Mutating a minibinder against a bacterial ester cyclase

The target is a bacterial ester cyclase, or possibly one domain of it. Its site combines a helical surface, where hydrophobic side chains lie among charged ones, with neighbouring loops. All structures and binding effects described here are computed, and none is measured.

Target sequence: MTTIATEERISWQRATIEEHIRQENAKDWKKVYDTFLRDERAFYDVVPMNARYEGIRGVQDFYEMLALALPDFIITVTGEYDLPGYSWREVTLVGTHQGEFAGIAPRGRPVRFEGVVLYIFSGQEPGKIIAERAYWDNDSIFRQMKGETDAPRGGVGLTDREPIRAAIA

Starting binder, 66 residues: MTKQEKVIKEMKELLENFDEEAIKRLEELLSDYFENSDEYTEEQIKQISDLMAEFSKKKVKWEEEQ

Backbone model:
Amino acid sequence: MTTIATEERISWQRATIEEHIRQENAKDWKKVYDTFLRDERAFYDVVPMNARYEGIRGVQDFYEMLALALPDFIITVTGEYDLPGYSWREVTLVGTHQGEFAGIAPRGRPVRFEGVVLYIFSGQEPGKIIAERAYWDNDSIFRQMKGETDAPRGGVGLTDREPIRAAIA
Amino acid sequence: MTKQEKVIKEMKELLENFDEEAIKRLEELLSDYFENSDEYTEEQIKQISDLMAEFSKKKVKWEEEQ
Repeated sequence: MTTIATEERISWQRATIEEHIRQENAKDWKKVYDTFLRDERAFYDVVPMNARYEGIRGVQDFYEMLALALPDFIITVTGEYDLPGYSWREVTLVGTHQGEFAGIAPRGRPVRFEGVVLYIFSGQEPGKIIAERAYWDNDSIFRQMKGETDAPRGGVGLTDREPIRAAIA
Repeated sequence: MTKQEKVIKEMKELLENFDEEAIKRLEELLSDYFENSDEYTEEQIKQISDLMAEFSKKKVKWEEEQ
């Protein structure tokens, strides 16, 4: 295994995530899957539900469920943090609840996920995501879907404020 | 007709004659679509997303009536 420079590794992590999210928004699922390591080592964690979708088949199962539940979803990145092998993105996902999600039948309500996604990268196959781990507030999402509250207005991401990087420089 | 145009046409027809066999066939068409989505144009992807929303809505209603 060849060690690569920190800046170069972070550069291809950012390029992969940019492509990954672009294709999620374009609904080109094959290209989404192609940003992952396409074998048994891949996985997708829905951390607030203590659920792991194992292997590339599991990752695909997750995306198929998401695509059917929220066929019009759009992800916006509201914060970016990168370390060698690990990237975090603060994201807002908006969509319409049109299919079953976590056992909740669709009522056609707008939903807004505020969350963070951890991307874990292969050291052996540069530019491939081994794992994606998603963090959000289940209670908020479930109440929106069930009609117990409206989707929140507006984002609270760092893109509307001075970046943290500037604050610590 | 291209493969993609045939898929979209078939999805529309299945949604108009919606029963258990149509559900199974729609699931087969979508499984193939998810693996081959890069063969579709941006407009076709949008059409399929709309049909997926219709499918999800009809499937929930159908299951409630069973």

The starting design is the first lead. Its helix 2 meets the target's Asp28 to Lys31 stretch, along with target Arg38, Gln60, Glu64 and Ala67. Its helix 3 reaches target Lys27, Ala67, Leu68, Gln98 and Pro106.

Round 1. p.Asp38Glu/p.Ser56Ala is predicted to render the binder less potent at binding the target. In the current lead, Asp38 on helix 2 forms a salt bridge with target Lys30, and Ser56 on helix 3 hydrogen-bonds to the backbone of target Leu68. The variant sits differently, with Glu38 near the like charge of target Asp150 and Ala56 against target Ile74. Either lost polar contact could underlie the shift, and the pair is dropped.

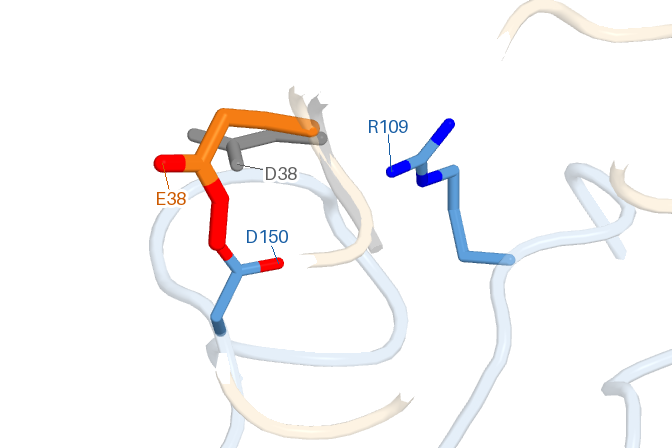
p.Asp38Glu with the old binder laid onto the new pose, showing the old side chain in gray, the new in orange, and target Arg109 and Asp150 in blue. Throughout, dashed lines are the polar contacts of just the one model drawn; the text goes by what most predictions agree on, which may be fewer bonds.

Round 2. Predicted affinity class for p.Ser37Asn/p.Met52Gly: severely compromised. Binder Ser37 hydrogen-bonds to target Asp28 and the backbone of Trp29 and Lys30, while binder Met52 rests on target Ala67 and Leu68. The variant cannot be placed reliably. Asparagine may be too large for the serine's niche, and glycine removes a hydrophobic side chain and may loosen helix 3. The lead stands.

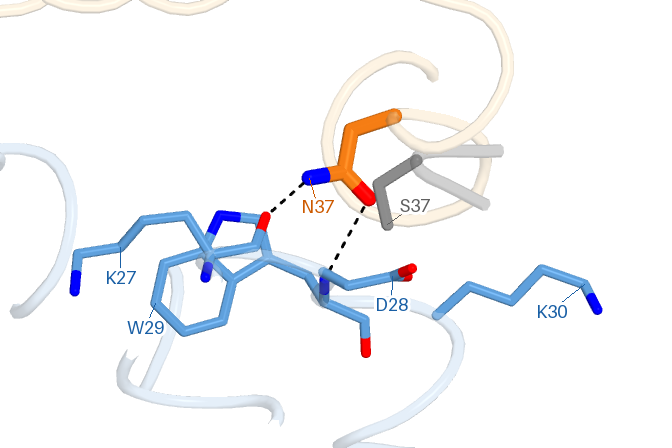
p.Ser37Asn beside target Lys27, Asp28, Trp29 and Lys30.

Round 3. For p.Ser49Val/p.Ser56Leu, the computed binding outlook is strongly negative. On helix 3, Ser49 only grazes target Lys27 and Pro71, while Ser56 bonds to the backbone of target Leu68. Both mutations trade a small hydroxyl side chain for branched hydrocarbon, which might crowd the interface, but there is no dependable pose to confirm this. Neither is kept.

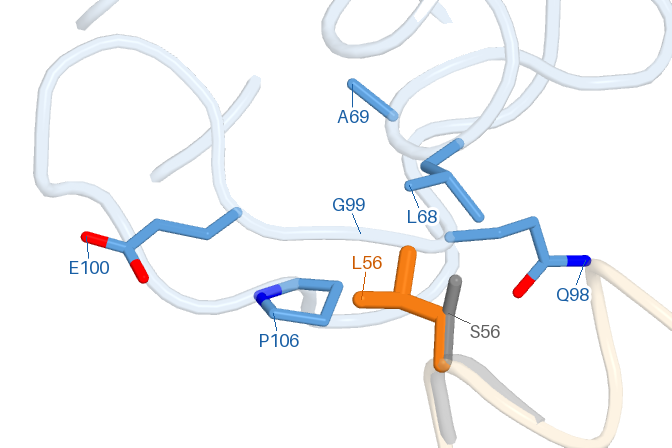
p.Ser56Leu laid onto the earlier pose, near target Leu68, Gln98 and Pro106.

Round 4. One would expect the p.Leu30Gln/p.Glu35Gln variant to bind the target far more weakly than the current lead. On helix 2, Leu30 brushes target Leu68, and Glu35 makes a salt bridge with target Arg38 and a hydrogen bond to Gln60. No clear binding mode emerges. Glutamine can still hydrogen-bond, but it lacks both glutamate's charge and leucine's hydrophobicity, and either could matter. The lead is unchanged.

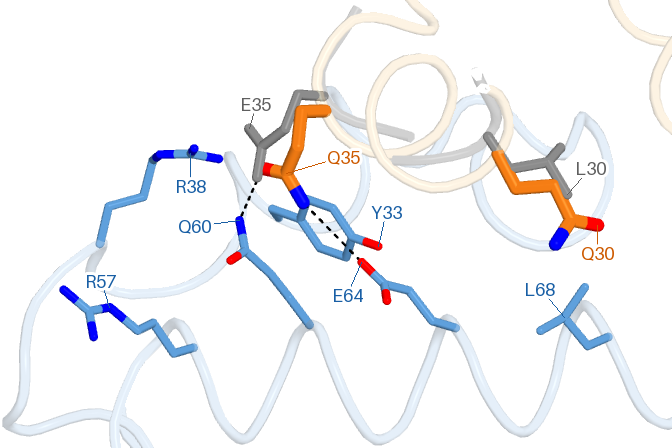
p.Leu30Gln/p.Glu35Gln with target Arg38, Gln60, Glu64 and Leu68.

Round 5. p.Phe34Trp/p.Asp38Pro renders the binder much less potent in predicted binding. Binder Phe34 lies against target Trp29, Glu64 and Ala67, and binder Asp38 engages target Asp28, Lys30 and Lys31. The variant's placement is uncertain. Tryptophan may overfill the space, while proline gives up the salt bridge and could distort helix 2. Both are discarded.

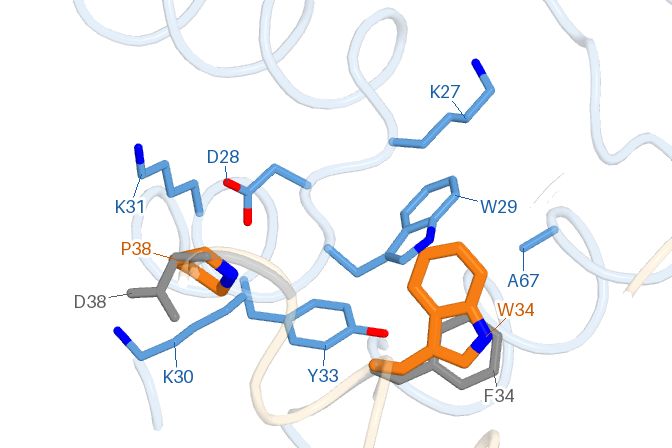
p.Phe34Trp/p.Asp38Pro laid onto the earlier pose, with target Asp28, Trp29, Lys30, Lys31 and Ala67.

Round 6. Modelled affinity class for p.Glu35Lys/p.Ile45Val: compromised. The lead pairs Glu35 with target Arg38 and sets Ile45, on helix 3, against target Lys27. The variant adopts another pose, where Lys35 meets target Arg153 and Val45 meets target Pro110. Putting a positive charge opposite Arg38 plausibly disfavors the original arrangement, though the shorter valine may contribute. Neither mutation is carried forward.

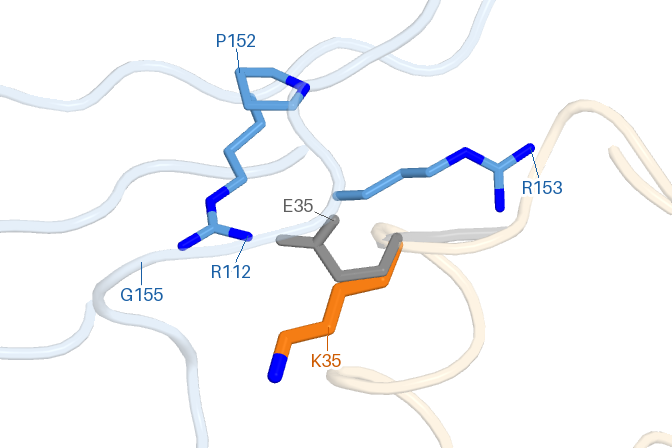
p.Glu35Lys with the old binder laid onto the new pose, near target Arg112, Pro152 and Arg153.

Round 7. The predicted binding outlook for p.Phe34Gln/p.Phe55Met is strongly negative. Glutamine puts a polar amide where the binder's Phe34 ring meets target Trp29 and Ala67. Phe55, on helix 3, has only a glancing contact with target Leu68, although it could also support the binder's fold. The variant has no trustworthy pose, and the two effects cannot be separated. The lead stays.

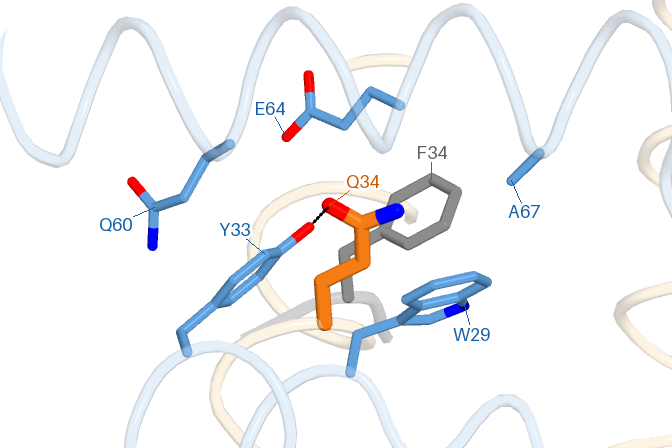
p.Phe34Gln among target Trp29, Tyr33, Gln60, Glu64 and Ala67.

Round 8. One would expect p.Ser37Leu/p.Ile45Gln to bind much more weakly than the current lead. Leucine cannot reproduce the side-chain hydrogen bonding of binder Ser37 around target Asp28, and glutamine replaces the hydrophobic side chain lying along target Lys27. The variant finds no settled position. As in round 2, a larger residue may fit poorly at position 37, but again a second mutation clouds the cause. The pair is dropped.

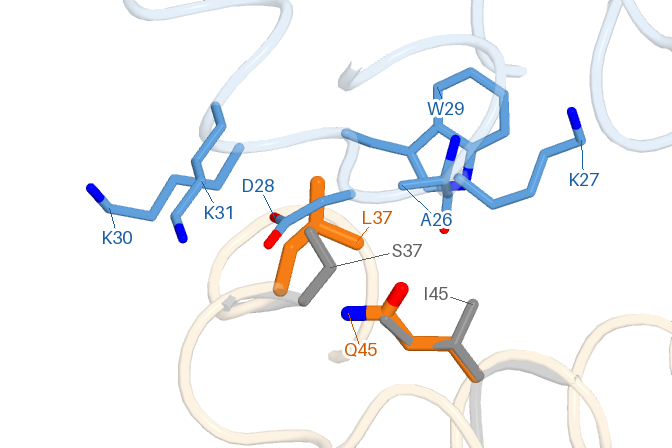
p.Ser37Leu/p.Ile45Gln laid onto the earlier pose, along target Ala26 to Lys31.

Round 9. p.Tyr33Met/p.Phe34Tyr is computed to render the binder far less potent. Both original rings on helix 2 lean on target Trp29. Methionine removes one ring, and tyrosine adds a hydroxyl to the other, perhaps where there is little room or no bonding partner. The new contacts cannot be assigned with confidence, and the lead is retained.

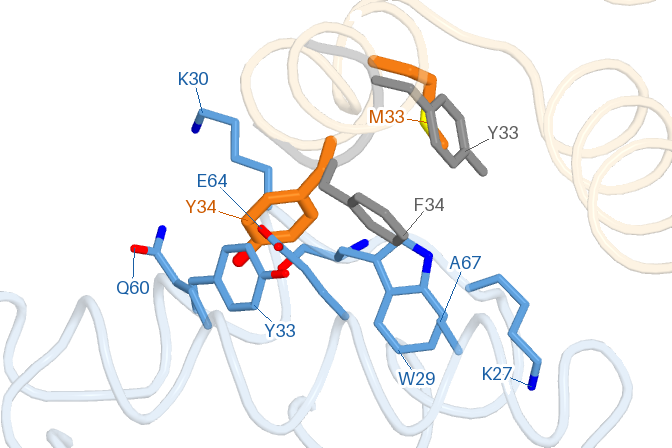
p.Tyr33Met/p.Phe34Tyr laid onto the earlier pose, with target Trp29, Tyr33, Glu64 and Ala67.

Round 10. Predicted affinity class for p.Leu30Trp/p.Ile45Arg: improved. Binder Trp30 makes full contact with target Leu68, which leucine only skims. Binder Arg45 exchanges isoleucine's contact with target Lys27 for a salt bridge to Asp28 and a hydrogen bond to the backbone of Ala26. The broad ring and the long cation each appear to reach a suitable partner, so neither takes sole credit. This variant becomes the current lead.

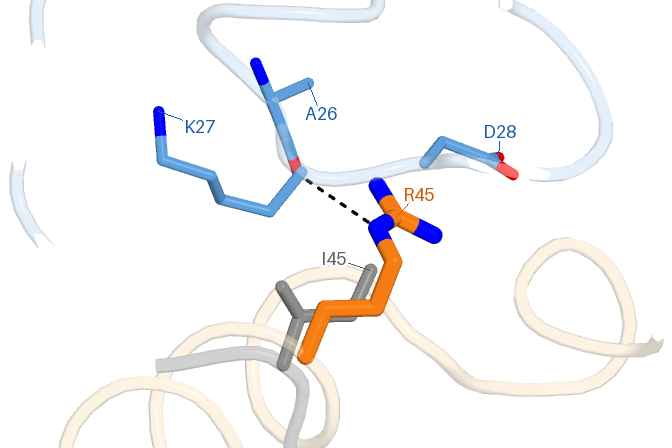
p.Ile45Arg beside target Ala26, Lys27 and Asp28.

Round 11. For p.Trp30Leu/p.Arg45Glu, the modelled binding outlook is strongly negative. The binder gives up the ring that covers target Leu68 and puts an acid where arginine pairs with target Asp28. Charge repulsion is a reasonable suspect alongside reduced packing, though no reliable pose shows it. The round 10 lead stands.

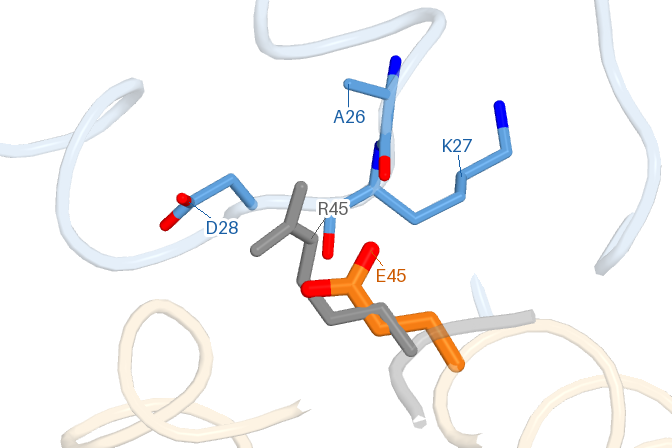
p.Arg45Glu with target Ala26, Lys27 and Asp28.

Round 12. The p.Arg45Glu/p.Val60Gln variant would be expected to bind far more weakly than the current lead. This time Trp30 remains, yet placement is again uncertain, strengthening the inference that an acid at binder position 45 is unwelcome near target Asp28. However, glutamine also replaces Val60, the hydrophobic helix 3 contact with target Pro106. Neither mutation is kept.

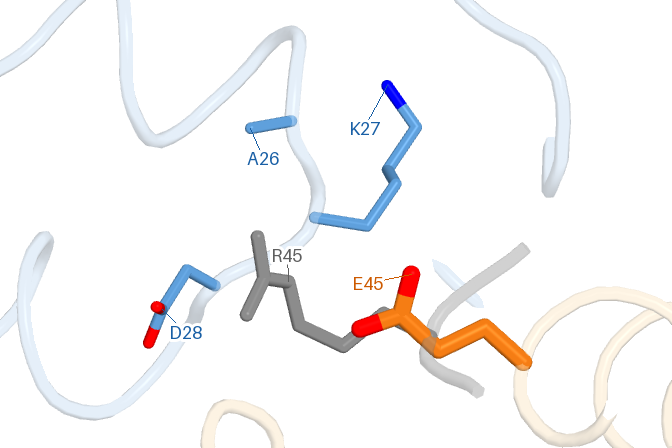
p.Arg45Glu next to the target's Ala26 to Asp28 segment.

Round 13. p.Phe34Met/p.Ser49Ala is predicted to render the binder more potent. Met34 keeps the contacts with target Trp29, Glu64 and Ala67, adds target Tyr33 and Tyr63, and forms a backbone-to-backbone hydrogen bond with target Lys30. Ala49 only grazes target Pro71. Elsewhere, binder Trp30 gains target Ala67 and a hydrogen bond to the Glu64 backbone, binder Ser31 bonds to Glu64, and binder Tyr33 eases off target Trp29. Flexible methionine may let helix 2 settle better, while alanine may stabilize helix 3. Both join the lead.

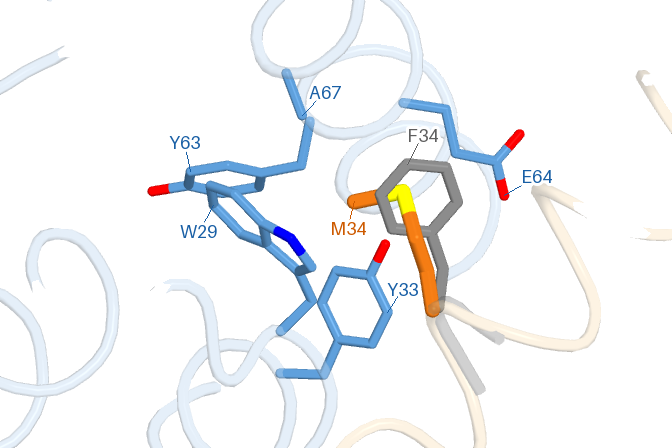
p.Phe34Met among target Trp29, Tyr33, Tyr63, Glu64 and Ala67.

Round 14. Computed affinity class for p.Tyr33Phe/p.Glu42Asp: improved. Binder Tyr33 lightly touches target Lys27 and Trp29, and phenylalanine, lacking the hydroxyl, brushes only Trp29. Neither acid at position 42 on helix 3 holds a lasting target contact. The contacts do not explain the gain. Both mutations are carried forward.

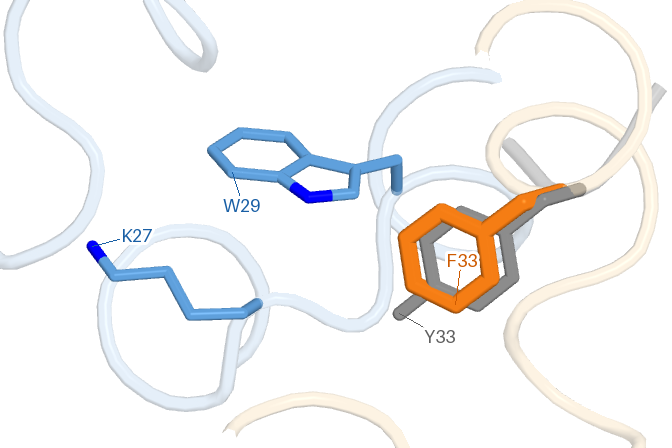
Binder p.Tyr33Phe near target Lys27 and Trp29.

Round 15. The predicted binding outlook for p.Met34Ile/p.Glu35Val is strongly negative. Binder Ile34 touches target Trp29, Tyr33 and Glu64, but lacks methionine's contacts with Tyr63 and Ala67 and the backbone bond to Lys30. Binder Val35 merely rests against target Gln60, without the hydrogen bond or the Arg38 salt bridge. Adjacent beta-branched residues may also strain helix 2. The lead is unchanged.

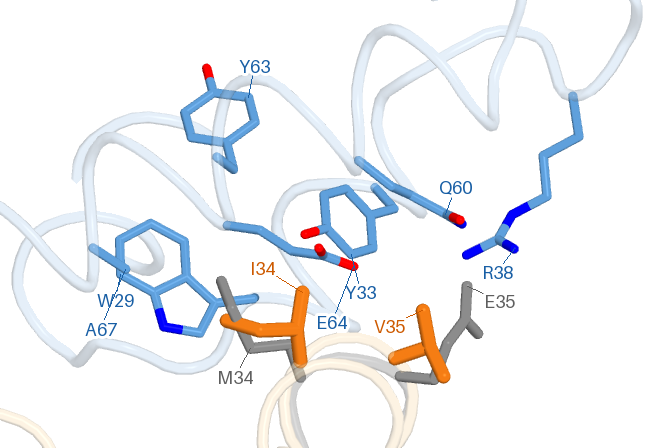
p.Met34Ile/p.Glu35Val with target Trp29, Arg38, Gln60, Tyr63 and Ala67.

Round 16. One would expect p.Trp30Leu/p.Arg45Gln to bind much more weakly than the current lead. Binder Leu30 keeps target Leu68 but loses Ala67 and the Glu64 backbone bond. Neutral Gln45 only skims target Ala26 to Asp28. Binder Ser37 and Asp38 also lose some contact with target Asp28, and Asp38 leaves target Lys31. Binder Met52 regains target Ala67 and binder Ser56 its bond to the Leu68 backbone, apparently too little to compensate. Both mutations are dropped.

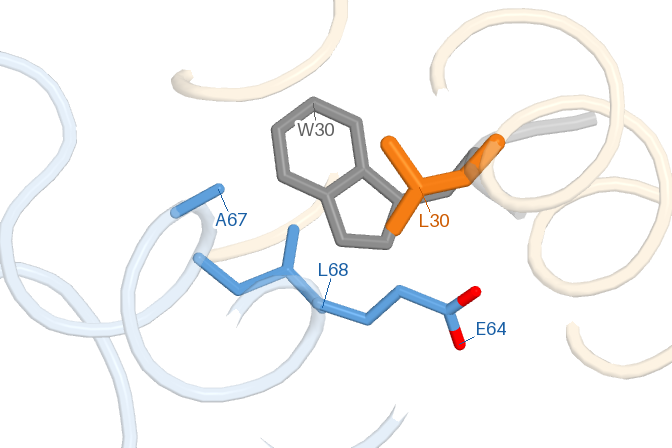
p.Trp30Leu beside target Glu64, Ala67 and Leu68.

The best design is the round 14 lead, p.Leu30Trp/p.Tyr33Phe/p.Phe34Met/p.Glu42Asp/p.Ile45Arg/p.Ser49Ala. It is predicted to bind far better than the start, with a confidently modelled interface.

Final binder: MTKQEKVIKEMKELLENFDEEAIKRLEELWSDFMENSDEYTDEQRKQIADLMAEFSKKKVKWEEEQ

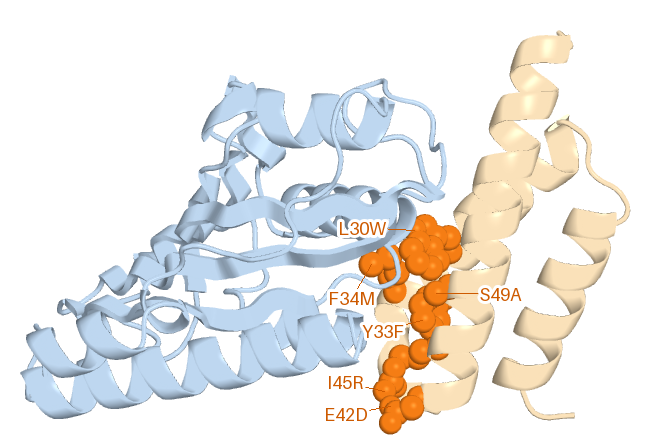
The whole final complex, with the target pale blue, the binder pale orange and side chains that differ from the start as orange spheres.

The predictions favor an interface carried mainly by binder helix 2 and Arg45, although every mutation is tested in a pair, so individual preferences are inferred. For packing, they favor a large aromatic at position 30 over target Ala67 and Leu68, and flexible methionine at 34 against target Trp29 and Tyr63. Binder Met52 adds hydrophobic contact with target Leu68, as Val60 does with target Ala105 and Pro106. Binder Phe33, Asp42 and Ala49 accompany gains but make little or no contact.

Around this packing, the predictions favor complementary charges: Glu35 for target Arg38, Asp38 for target Lys30, and Arg45 for target Asp28. Small serines at binder positions 31 and 37 supply hydrogen bonds to target Glu64 and the Asp28 to Lys30 stretch, respectively. They disfavor variants that remove the acid at 35, enlarge 37, replace Asp38 or Ser56, put glutamate or glutamine at 45, or place a larger aromatic, an amide or a beta-branched side chain at 34.